The target is the PqqA binding protein from Pseudomonadota.

Target sequence: MGPDVIPTFASTHRLQWEEAQDCHVILYPEGMVKLNPTSAEILQQCDGEKDVKTIIEDLQKKYSGADLEEDILKFLEVAHGNGWIRTK

Starting nanobody, numbered sequentially along its chain: EVQLVESGGGLVKPGGSLRLSCAASGRTSIIADLAWFRQAPGKEREFVSAISWSGSTHYADSVKGRFTISRDNAKNSLYLQMNSLRAEDTAVYYCAAGFAFLWAYGDSDYQYWGQGTLVTVSS

Predicted structure:
């Protein structure tokens, strides 16, 4: 996924906090995907306005000194491959 | 969609070593984290170790210092080096894969599972 790509949620999927599960989830017509906190945080950045470069920069500021760029890029690829997010 | 195949299980004496392998195939682009779980007879499946795409690792307390997880992203392969084996390490070991991102320790965090490979530690 290129640095200038702008991810957004697919129209059939949304990110939501689920009180009963005490975690964020992705909701879609056939079900639900439970997310751990770091997966949820990355997906919260997929707003249809930020590009991938900006998402990585913003998250790396939060996790200063962490070597997370490669893992973030891979997770975004995974999210796209699973159909949770789309790109512009 | 994703297939996982474990190998390397067997019989070993206490204090011995084994190296488990897991080969992932199919649509491997839809998975990020890889993990090992194990299930002893009559017990629930339990977390052993996990590794992120970039190589960040986590271990259950019971195996820290004895087990080493690694992955080869070019080969879509996962490994578990098990040293100083004990009788309580006897279990079926499962390779797991999914879209979890860091710190995923529950079996519900993984979508794809191998068939398991048996490790027996016995005098």
């Amino acid at each position: 996924m290129g640095p200038d790509v702008i991810p957004t949620f697919a129209s059939t999927h949304r990110l939501q906090w689920e009180e009963a599960q005490d975690c964020h989830v992705i909701l879609y017509p056939e079900g639900m995907v439970k997310l751990n906190p770091t997966s949820a945080e990355i997906l919260q950045q997929c707003d249809g306005e930020k590009d991938v470069k900006t998402i990585i920069e913003d998250l790396q500021k939060k996790y200063s000194g962490a070597d997370l760029e490669e893992d973030i890029l891979k997770f975004l690829e995974v999210a796209h491959g699973n159909g949770w997010i789309r790109t512009k | 969609e994703v297939q996982l195949v474990e190998s390397g299980g067997g019989l070993v004496k206490p204090g011995g070593s084994l190296r488990l392998s897991c080969a992932a195939s199919g649509r491997t682009s839809i998975i990020a984290d890889l993990a090992w779980f194990r299930q002893a007879p009559g017990k629930e499946r339990e977390f052993v170790s996990a590794i992120s795409w970039s190589g960040s690792t986590h271990y259950a307390d019971s195996v820290k210092g004895r087990f080493t997880i690694s992955r080869d992203n070019a080969k879509n392969s996962l490994y578990l080096q098990m040293n100083s084996l004990r009788a309580e390490d006897t279990a079926v070991y499962y390779c797991a894969a999914g879209f979890a991102f860091l710190w995923a320790y529950g079996d519900s965090d993984y979508q794809y599972w191998g068939q398991g490979t048996l490790v027996t530690v016995s005098s």

Every structure and every change in binding described here is a computed prediction, not a measurement.

## Round 1

The starting nanobody, the first reference, receives R27L, I30T and F101I. In CDR1, R27 hydrogen-bonds to the backbone of target G81, while I30 rests against G81 and N82 and bonds to N82 through its backbone. In CDR3, F101 lies against target D71.

Predicted affinity falls sharply. The variant cannot be placed reliably on the target, so no contacts show which mutation is responsible.

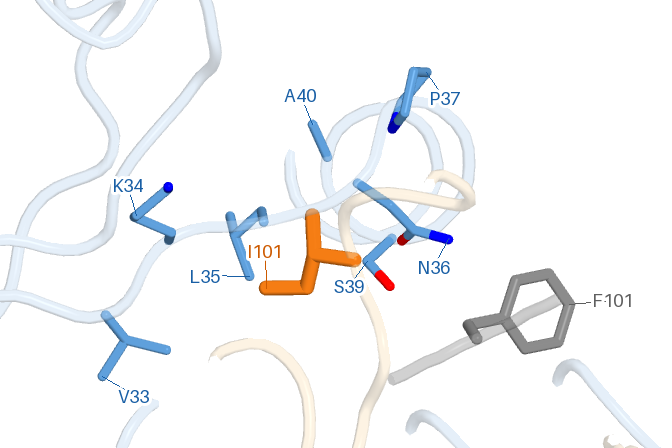
F101I overlaid on the reference pose near target L35, N36 and S39, with the old side chain gray, the new one orange and target residues blue. Only one of the repeated predictions is pictured each time, with dashes for its possible hydrogen bonds; the text counts only contacts that most of the models share.

## Round 2

S29D in CDR1 accompanies F99T and F101L. S29 only grazes target K74, E77 and V78, whereas F99 sits against the hydrophobic V33, V78 and W84, and F101 against D71.

The variant is predicted to bind more weakly. T99 merely brushes target V78 and N82, and L101 has only faint contact with N36, S39 and F75. Lost aromatic packing is a likely cause.

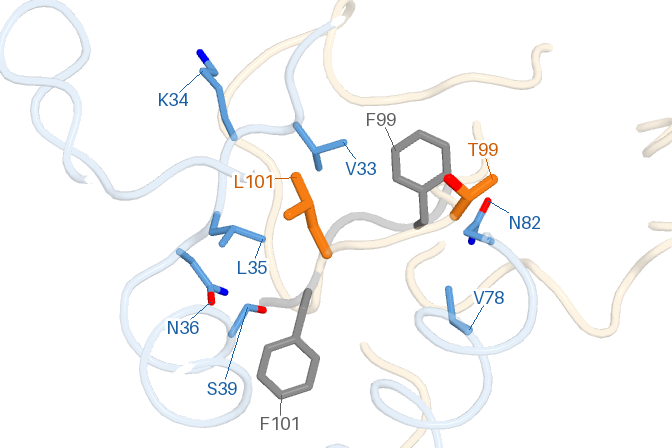
F101L and F99T near target V33, N36, S39 and V78, with the old binder overlaid on the new pose.

## Round 3

The same positions take S29T, F99P and F101G, altering the light touch near target K74 and the rings that meet W84 and D71.

A large fall in predicted affinity follows, with no dependable pose. Proline and glycine remove both rings and may also change the shape of CDR3.

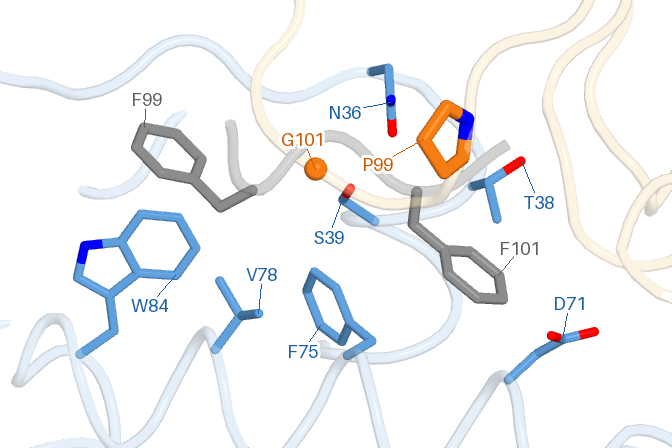
F101G and F99P with target D71, F75, V78 and W84.

## Round 4

This round combines S54F, L102F and S108G. In CDR2, S54 touches target E70 and hydrogen-bonds to D71 through both backbone and side chain. In CDR3, L102 meets target L68 and S108 skims K34.

The design is predicted to bind far more weakly, and its placement is uncertain. One plausible cost is that phenylalanine cannot reproduce the serine hydroxyl's bond to target D71.

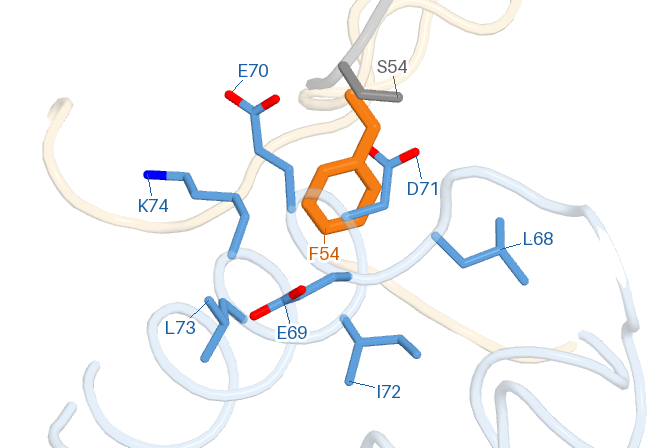
S54F overlaid on the reference pose beside target E70, D71 and K74.

## Round 5

S56R in CDR2 and Y105R in CDR3 replace residues that have no lasting contact with the target.

Predicted affinity rises, and the variant becomes the reference with both mutations. R56 forms a salt bridge with target D71, hydrogen-bonds to the backbone of D67 and lies against L68. A long, positively charged side chain suits this acidic patch and probably helps. R105 finds no stable partner, though its contribution is not tested separately.

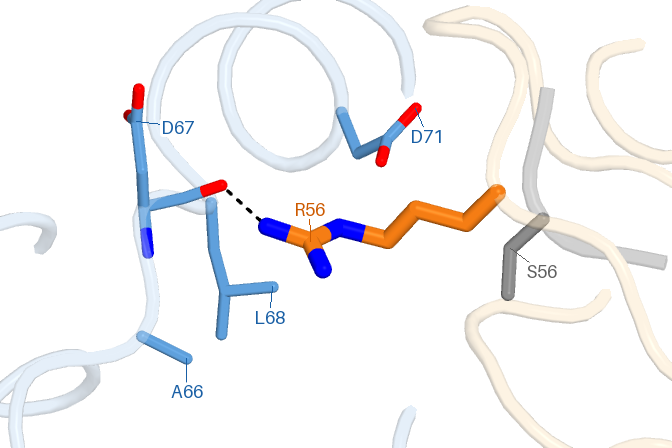
S56R with target A66, D67, L68 and D71.

## Round 6

I30V and F99P come with the reversion R56S. In the reference, I30 contacts target N82, F99 contacts V33 and W84, and R56 engages D67, L68 and D71.

This combination is predicted to bind more weakly. V30 still reaches target N82, but P99 keeps only W84 and S56 has no steady partner. The missing salt bridge and reduced hydrophobic contact could both contribute.

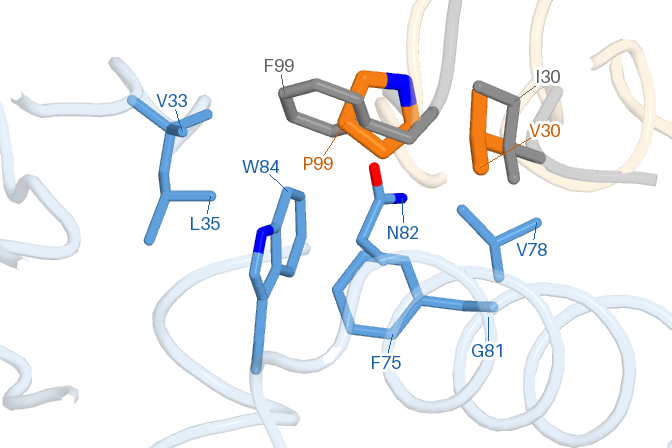
F99P and I30V with target V33, N82 and W84.

## Round 7

The mutations are I31E, R56F and A100Y. I31 in CDR1 lightly touches target K74 and V78, A100 in CDR3 grazes N36 and S39, and R56 pairs with D71.

Predicted affinity falls steeply, and no credible pose emerges. Phenylalanine cannot form the salt bridge, but serine also lacks it in the milder round 6, so the added bulk or negative charge may cost something further.

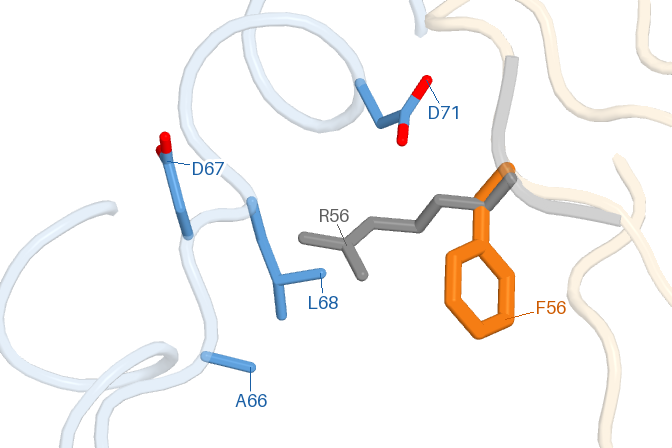
R56F overlaid on the reference pose near target D67, L68 and D71.

## Round 8

S29W and W103F change residues at the margin of the interface. S29 brushes target K74 and V78, and W103 in CDR3 brushes T38 and Y63.

The pair is predicted to bind much more weakly, without a trustworthy pose. Such light contacts do not explain the loss, although tryptophan at binder position 29 may crowd the target helix.

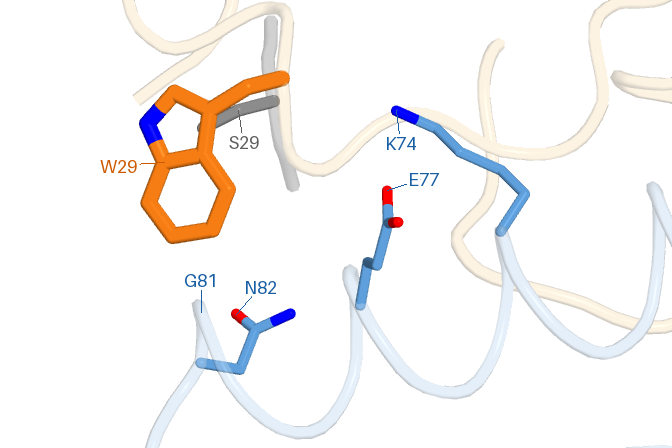
S29W overlaid on the reference pose near target K74, E77, G81 and N82.

## Round 9

S29W, beside target K74 and V78, is now paired with F101M. In this reference F101 is extensively engaged: its backbone hydrogen-bonds to target N36, T38 and S39, and it nestles among T38, I42, D71, I72 and F75.

Predicted affinity falls a long way, and the binding geometry is unresolved. Two large losses sharing S29W cast suspicion on the tryptophan, though neither isolates it.

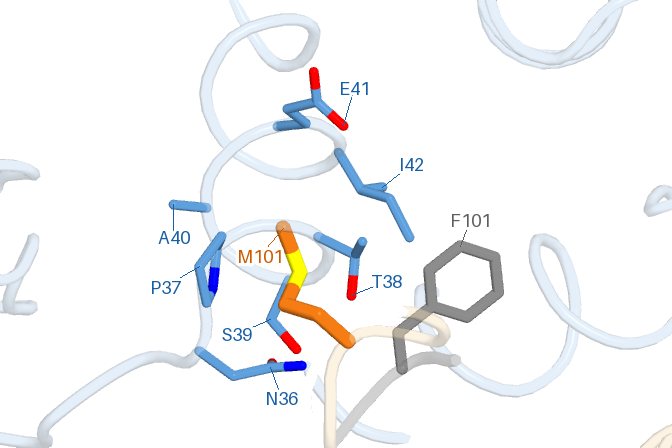
F101M overlaid on the reference pose beside target N36, T38, S39 and I42.

## Round 10

Here F101M is combined with D33A and A100L. D33 in CDR1 has no persistent target contact, A100 just reaches target N36 and S39, and F101 occupies the site lined by I42, I72 and F75.

The variant is predicted to bind more tightly, and all three mutations enter the reference. L100 packs against target L35 and N36. M101 keeps backbone bonds to target N36 and S39 and fits among I42, L68, D71, I72 and F75. Binder L102 trades target L68 for T38, F99 loses target V33, and A33 remains without a partner.

Leucine plausibly covers surface that alanine cannot reach, while flexible methionine adapts to the hydrophobic site. Removing an aspartate may also suit an acidic target, so the credit cannot be divided. Methionine's acceptance here points further toward S29W as the problem in round 9.

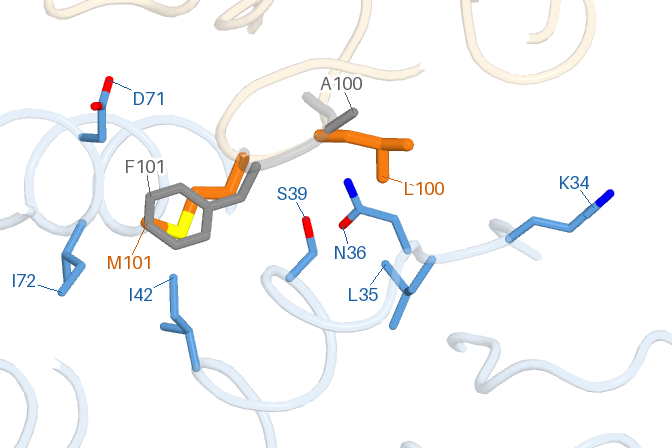
F101M and A100L with target L35, N36, S39, I42 and I72.

## Round 11

I31Y and S52K are tried together. I31 skims target K74 and V78, and S52 in CDR2 hydrogen-bonds to D71.

Predicted affinity falls sharply, leaving no reliable pose. Although lysine complements the charge of target D71, it may be too long for a place where serine already reaches. The tyrosine's bulk could also interfere.

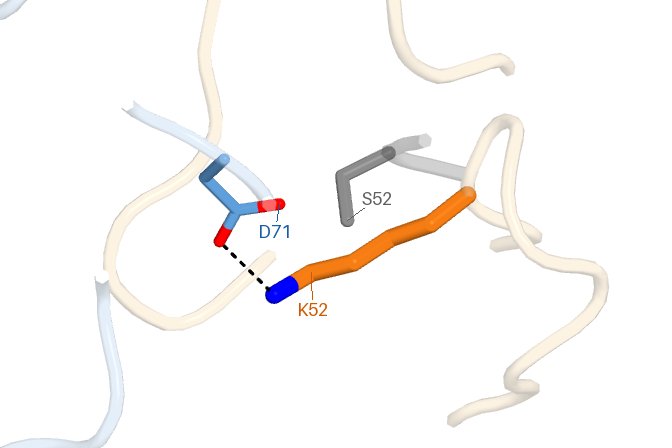
S52K with target D71.

## Round 12

A32E in CDR1 is paired with W103Y. A32 makes glancing contact with target K74 and V78, as W103 does with N36.

This design is predicted to bind far more weakly. E32 packs against target K74 but brings its negative charge close to D71, while Y103 still only grazes N36. Binder W53 loses its backbone bond to target D71, and M101 loses contact with target L68. Repulsion beside the aspartate that anchors CDR2 is the likeliest explanation.

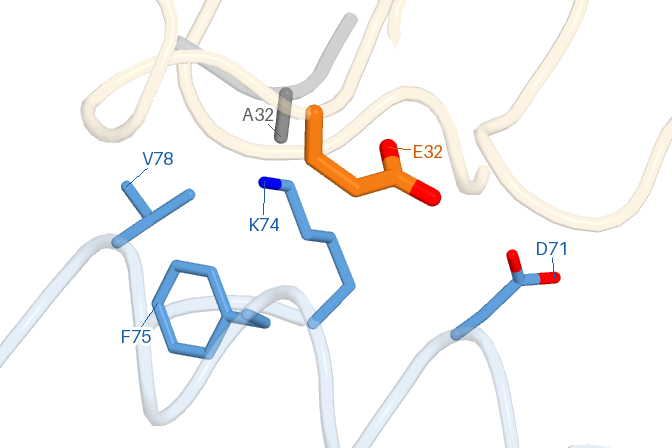
A32E with target D71, K74, F75 and V78.

## Round 13

R27T and I30F both alter CDR1, where R27 bonds to the backbone of target G81 and I30 lies against G81 and N82.

The fall in predicted affinity is large, and the complex has no well-defined arrangement. Threonine is probably too short to keep the arginine's bond, and phenylalanine may fit poorly at the end of the target helix.

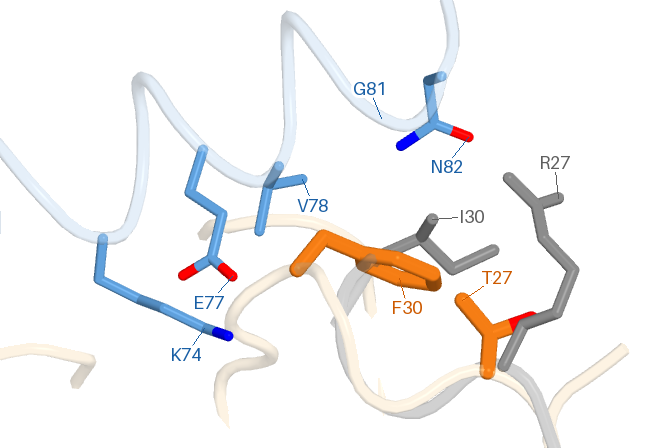
I30F and R27T overlaid on the reference pose near target V78, G81 and N82.

## Round 14

I31F adds a ring and F99G removes one. I31 brushes target K74 and V78, while F99 now rests on V78, N82 and W84.

The variant is predicted to bind much more weakly and cannot be positioned with confidence. Glycine presumably leaves the patch around target W84 uncovered and loosens CDR3, though crowding by F31 is also possible.

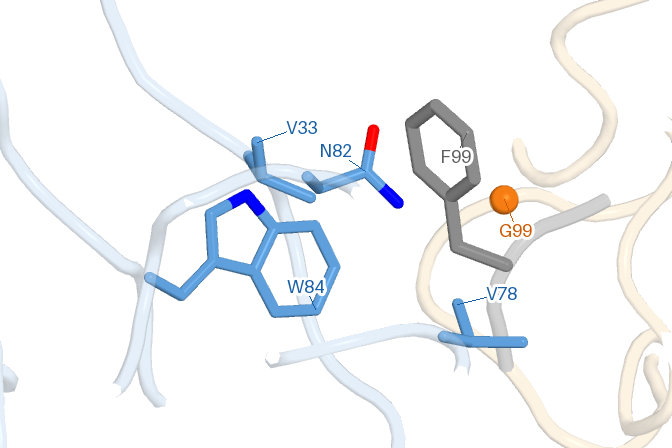
F99G overlaid on the reference pose near target V33, V78, N82 and W84.

## Round 15

S54N and L102R both involve neighbors of target D71. S54 hydrogen-bonds to it and touches target E70, and L102 packs against it and T38.

Predicted affinity falls heavily, with no convincing pose. Asparagine may not match serine's close bonding geometry, and arginine may not fit the leucine's space. Positive charge near target D71 does not appear to be sufficient in itself.

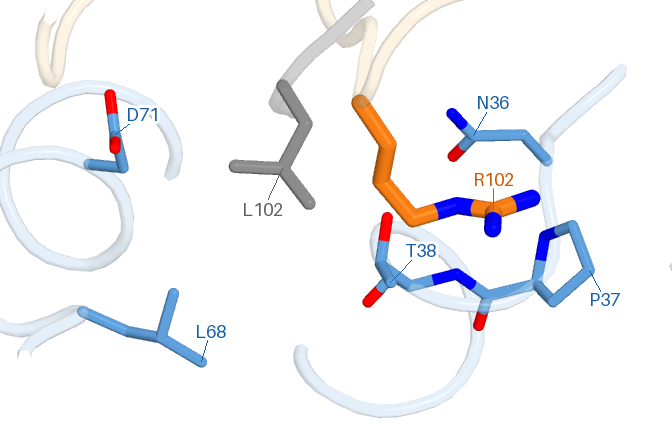
L102R overlaid on the reference pose beside target T38, L68 and D71.

## Round 16

The reference receives I31T, L100H and S108F. L100 lies against target L35 and N36, whereas I31 only skims K74 and V78, and S108 skims K34.

The result is predicted to bind more weakly. T31 keeps its light contacts, F108 has no steady partner, and H100 retains target N36 but loses L35. Binder M101 loses its backbone bonds to target N36 and S39, and F99 shifts from target N82 to V33. The more polar histidine may unseat this stretch of CDR3.

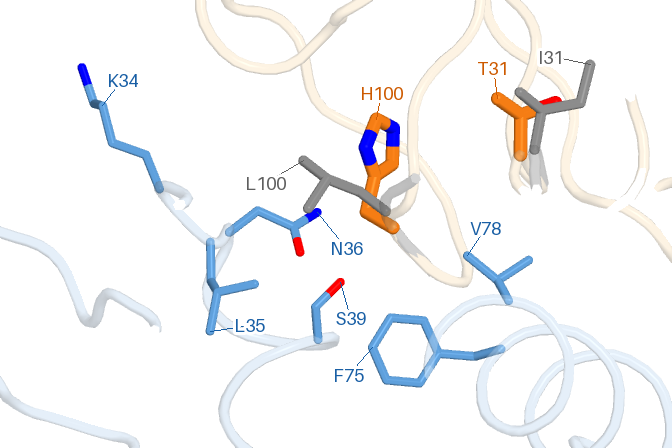
L100H and I31T with target L35, N36, S39 and V78.

## Round 17

A32V and S54K enlarge two small residues. A32 grazes target K74 and V78, and S54 contacts E70 while bonding to D71.

Predicted affinity falls steeply, and no dependable contacts can be read. Phenylalanine, asparagine and lysine at binder position 54 all accompany large losses, suggesting a need for serine's small size and hydroxyl, although none is tested alone.

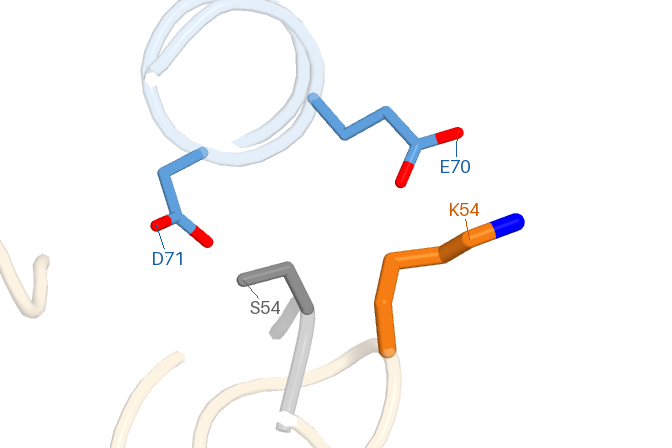
S54K with target E70 and D71.

## Round 18

M101G and L102T shorten adjacent CDR3 side chains. M101 sits among target I42, L68, D71, I72 and F75, and L102 meets T38 and D71.

The variant is predicted to bind far more weakly, with no settled pose. Emptying the hydrophobic site and trimming the neighboring leucine probably remove much of the loop's packing.

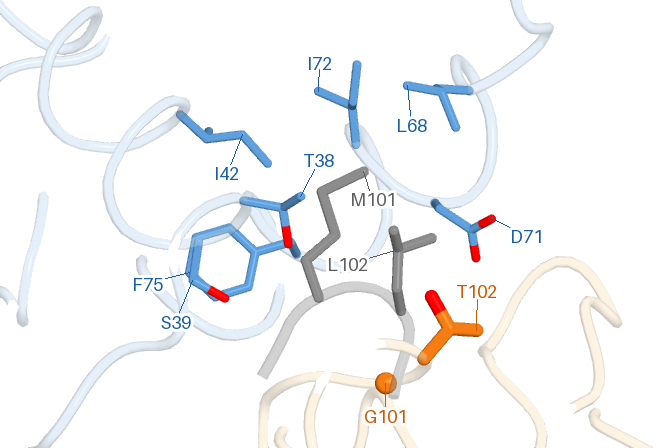
M101G and L102T overlaid on the reference pose near target T38, I42, L68, I72 and F75.

## What the target wants

The best design is the reference from round 10, carrying D33A, S56R, A100L, F101M and Y105R. It is predicted to bind far more tightly than the starting nanobody, with moderate confidence in its modelled interface.

Final sequence: EVQLVESGGGLVKPGGSLRLSCAASGRTSIIAALAWFRQAPGKEREFVSAISWSGRTHYADSVKGRFTISRDNAKNSLYLQMNSLRAEDTAVYYCAAGFLMLWARGDSDYQYWGQGTLVTVSS

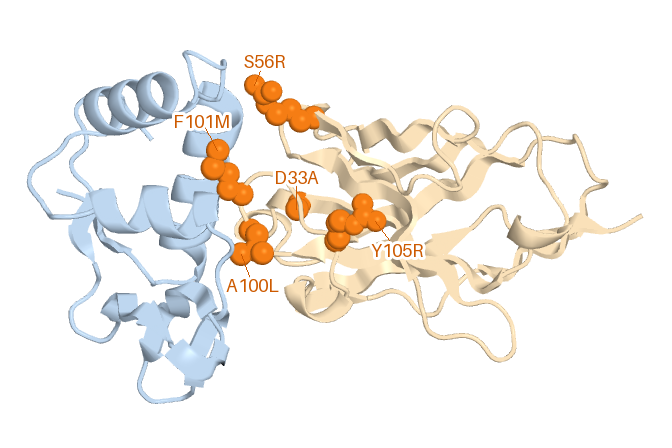
The whole final complex, with the target pale blue, the binder pale orange and side chains that differ from the start as orange spheres.

The predictions favor a hydrophobic run in CDR3: an aromatic ring at 99 against target V78 and W84, leucine at 100 against L35, methionine or phenylalanine at 101 among I42, I72 and F75, and leucine at 102 beside T38. The backbone at binder position 101 is best kept within bonding reach of target N36 and S39.

Around target D71, they favor small hydrogen-bonding serines at binder positions 52 and 54 and an arginine reaching in from 56. Binder W53, never varied, covers target E70 and K74. In CDR1, they favor keeping R27 and an aliphatic residue at 30 against target G81 and N82.

They disfavor bulky residues at binder positions 29 to 31, negative charge at 32, longer side chains at 52 and 54, and small or polar replacements across 99 to 102. Because every round changes several residues, these preferences are inferred from combinations, and A33 and R105 are carried along without any steady contact to show their worth.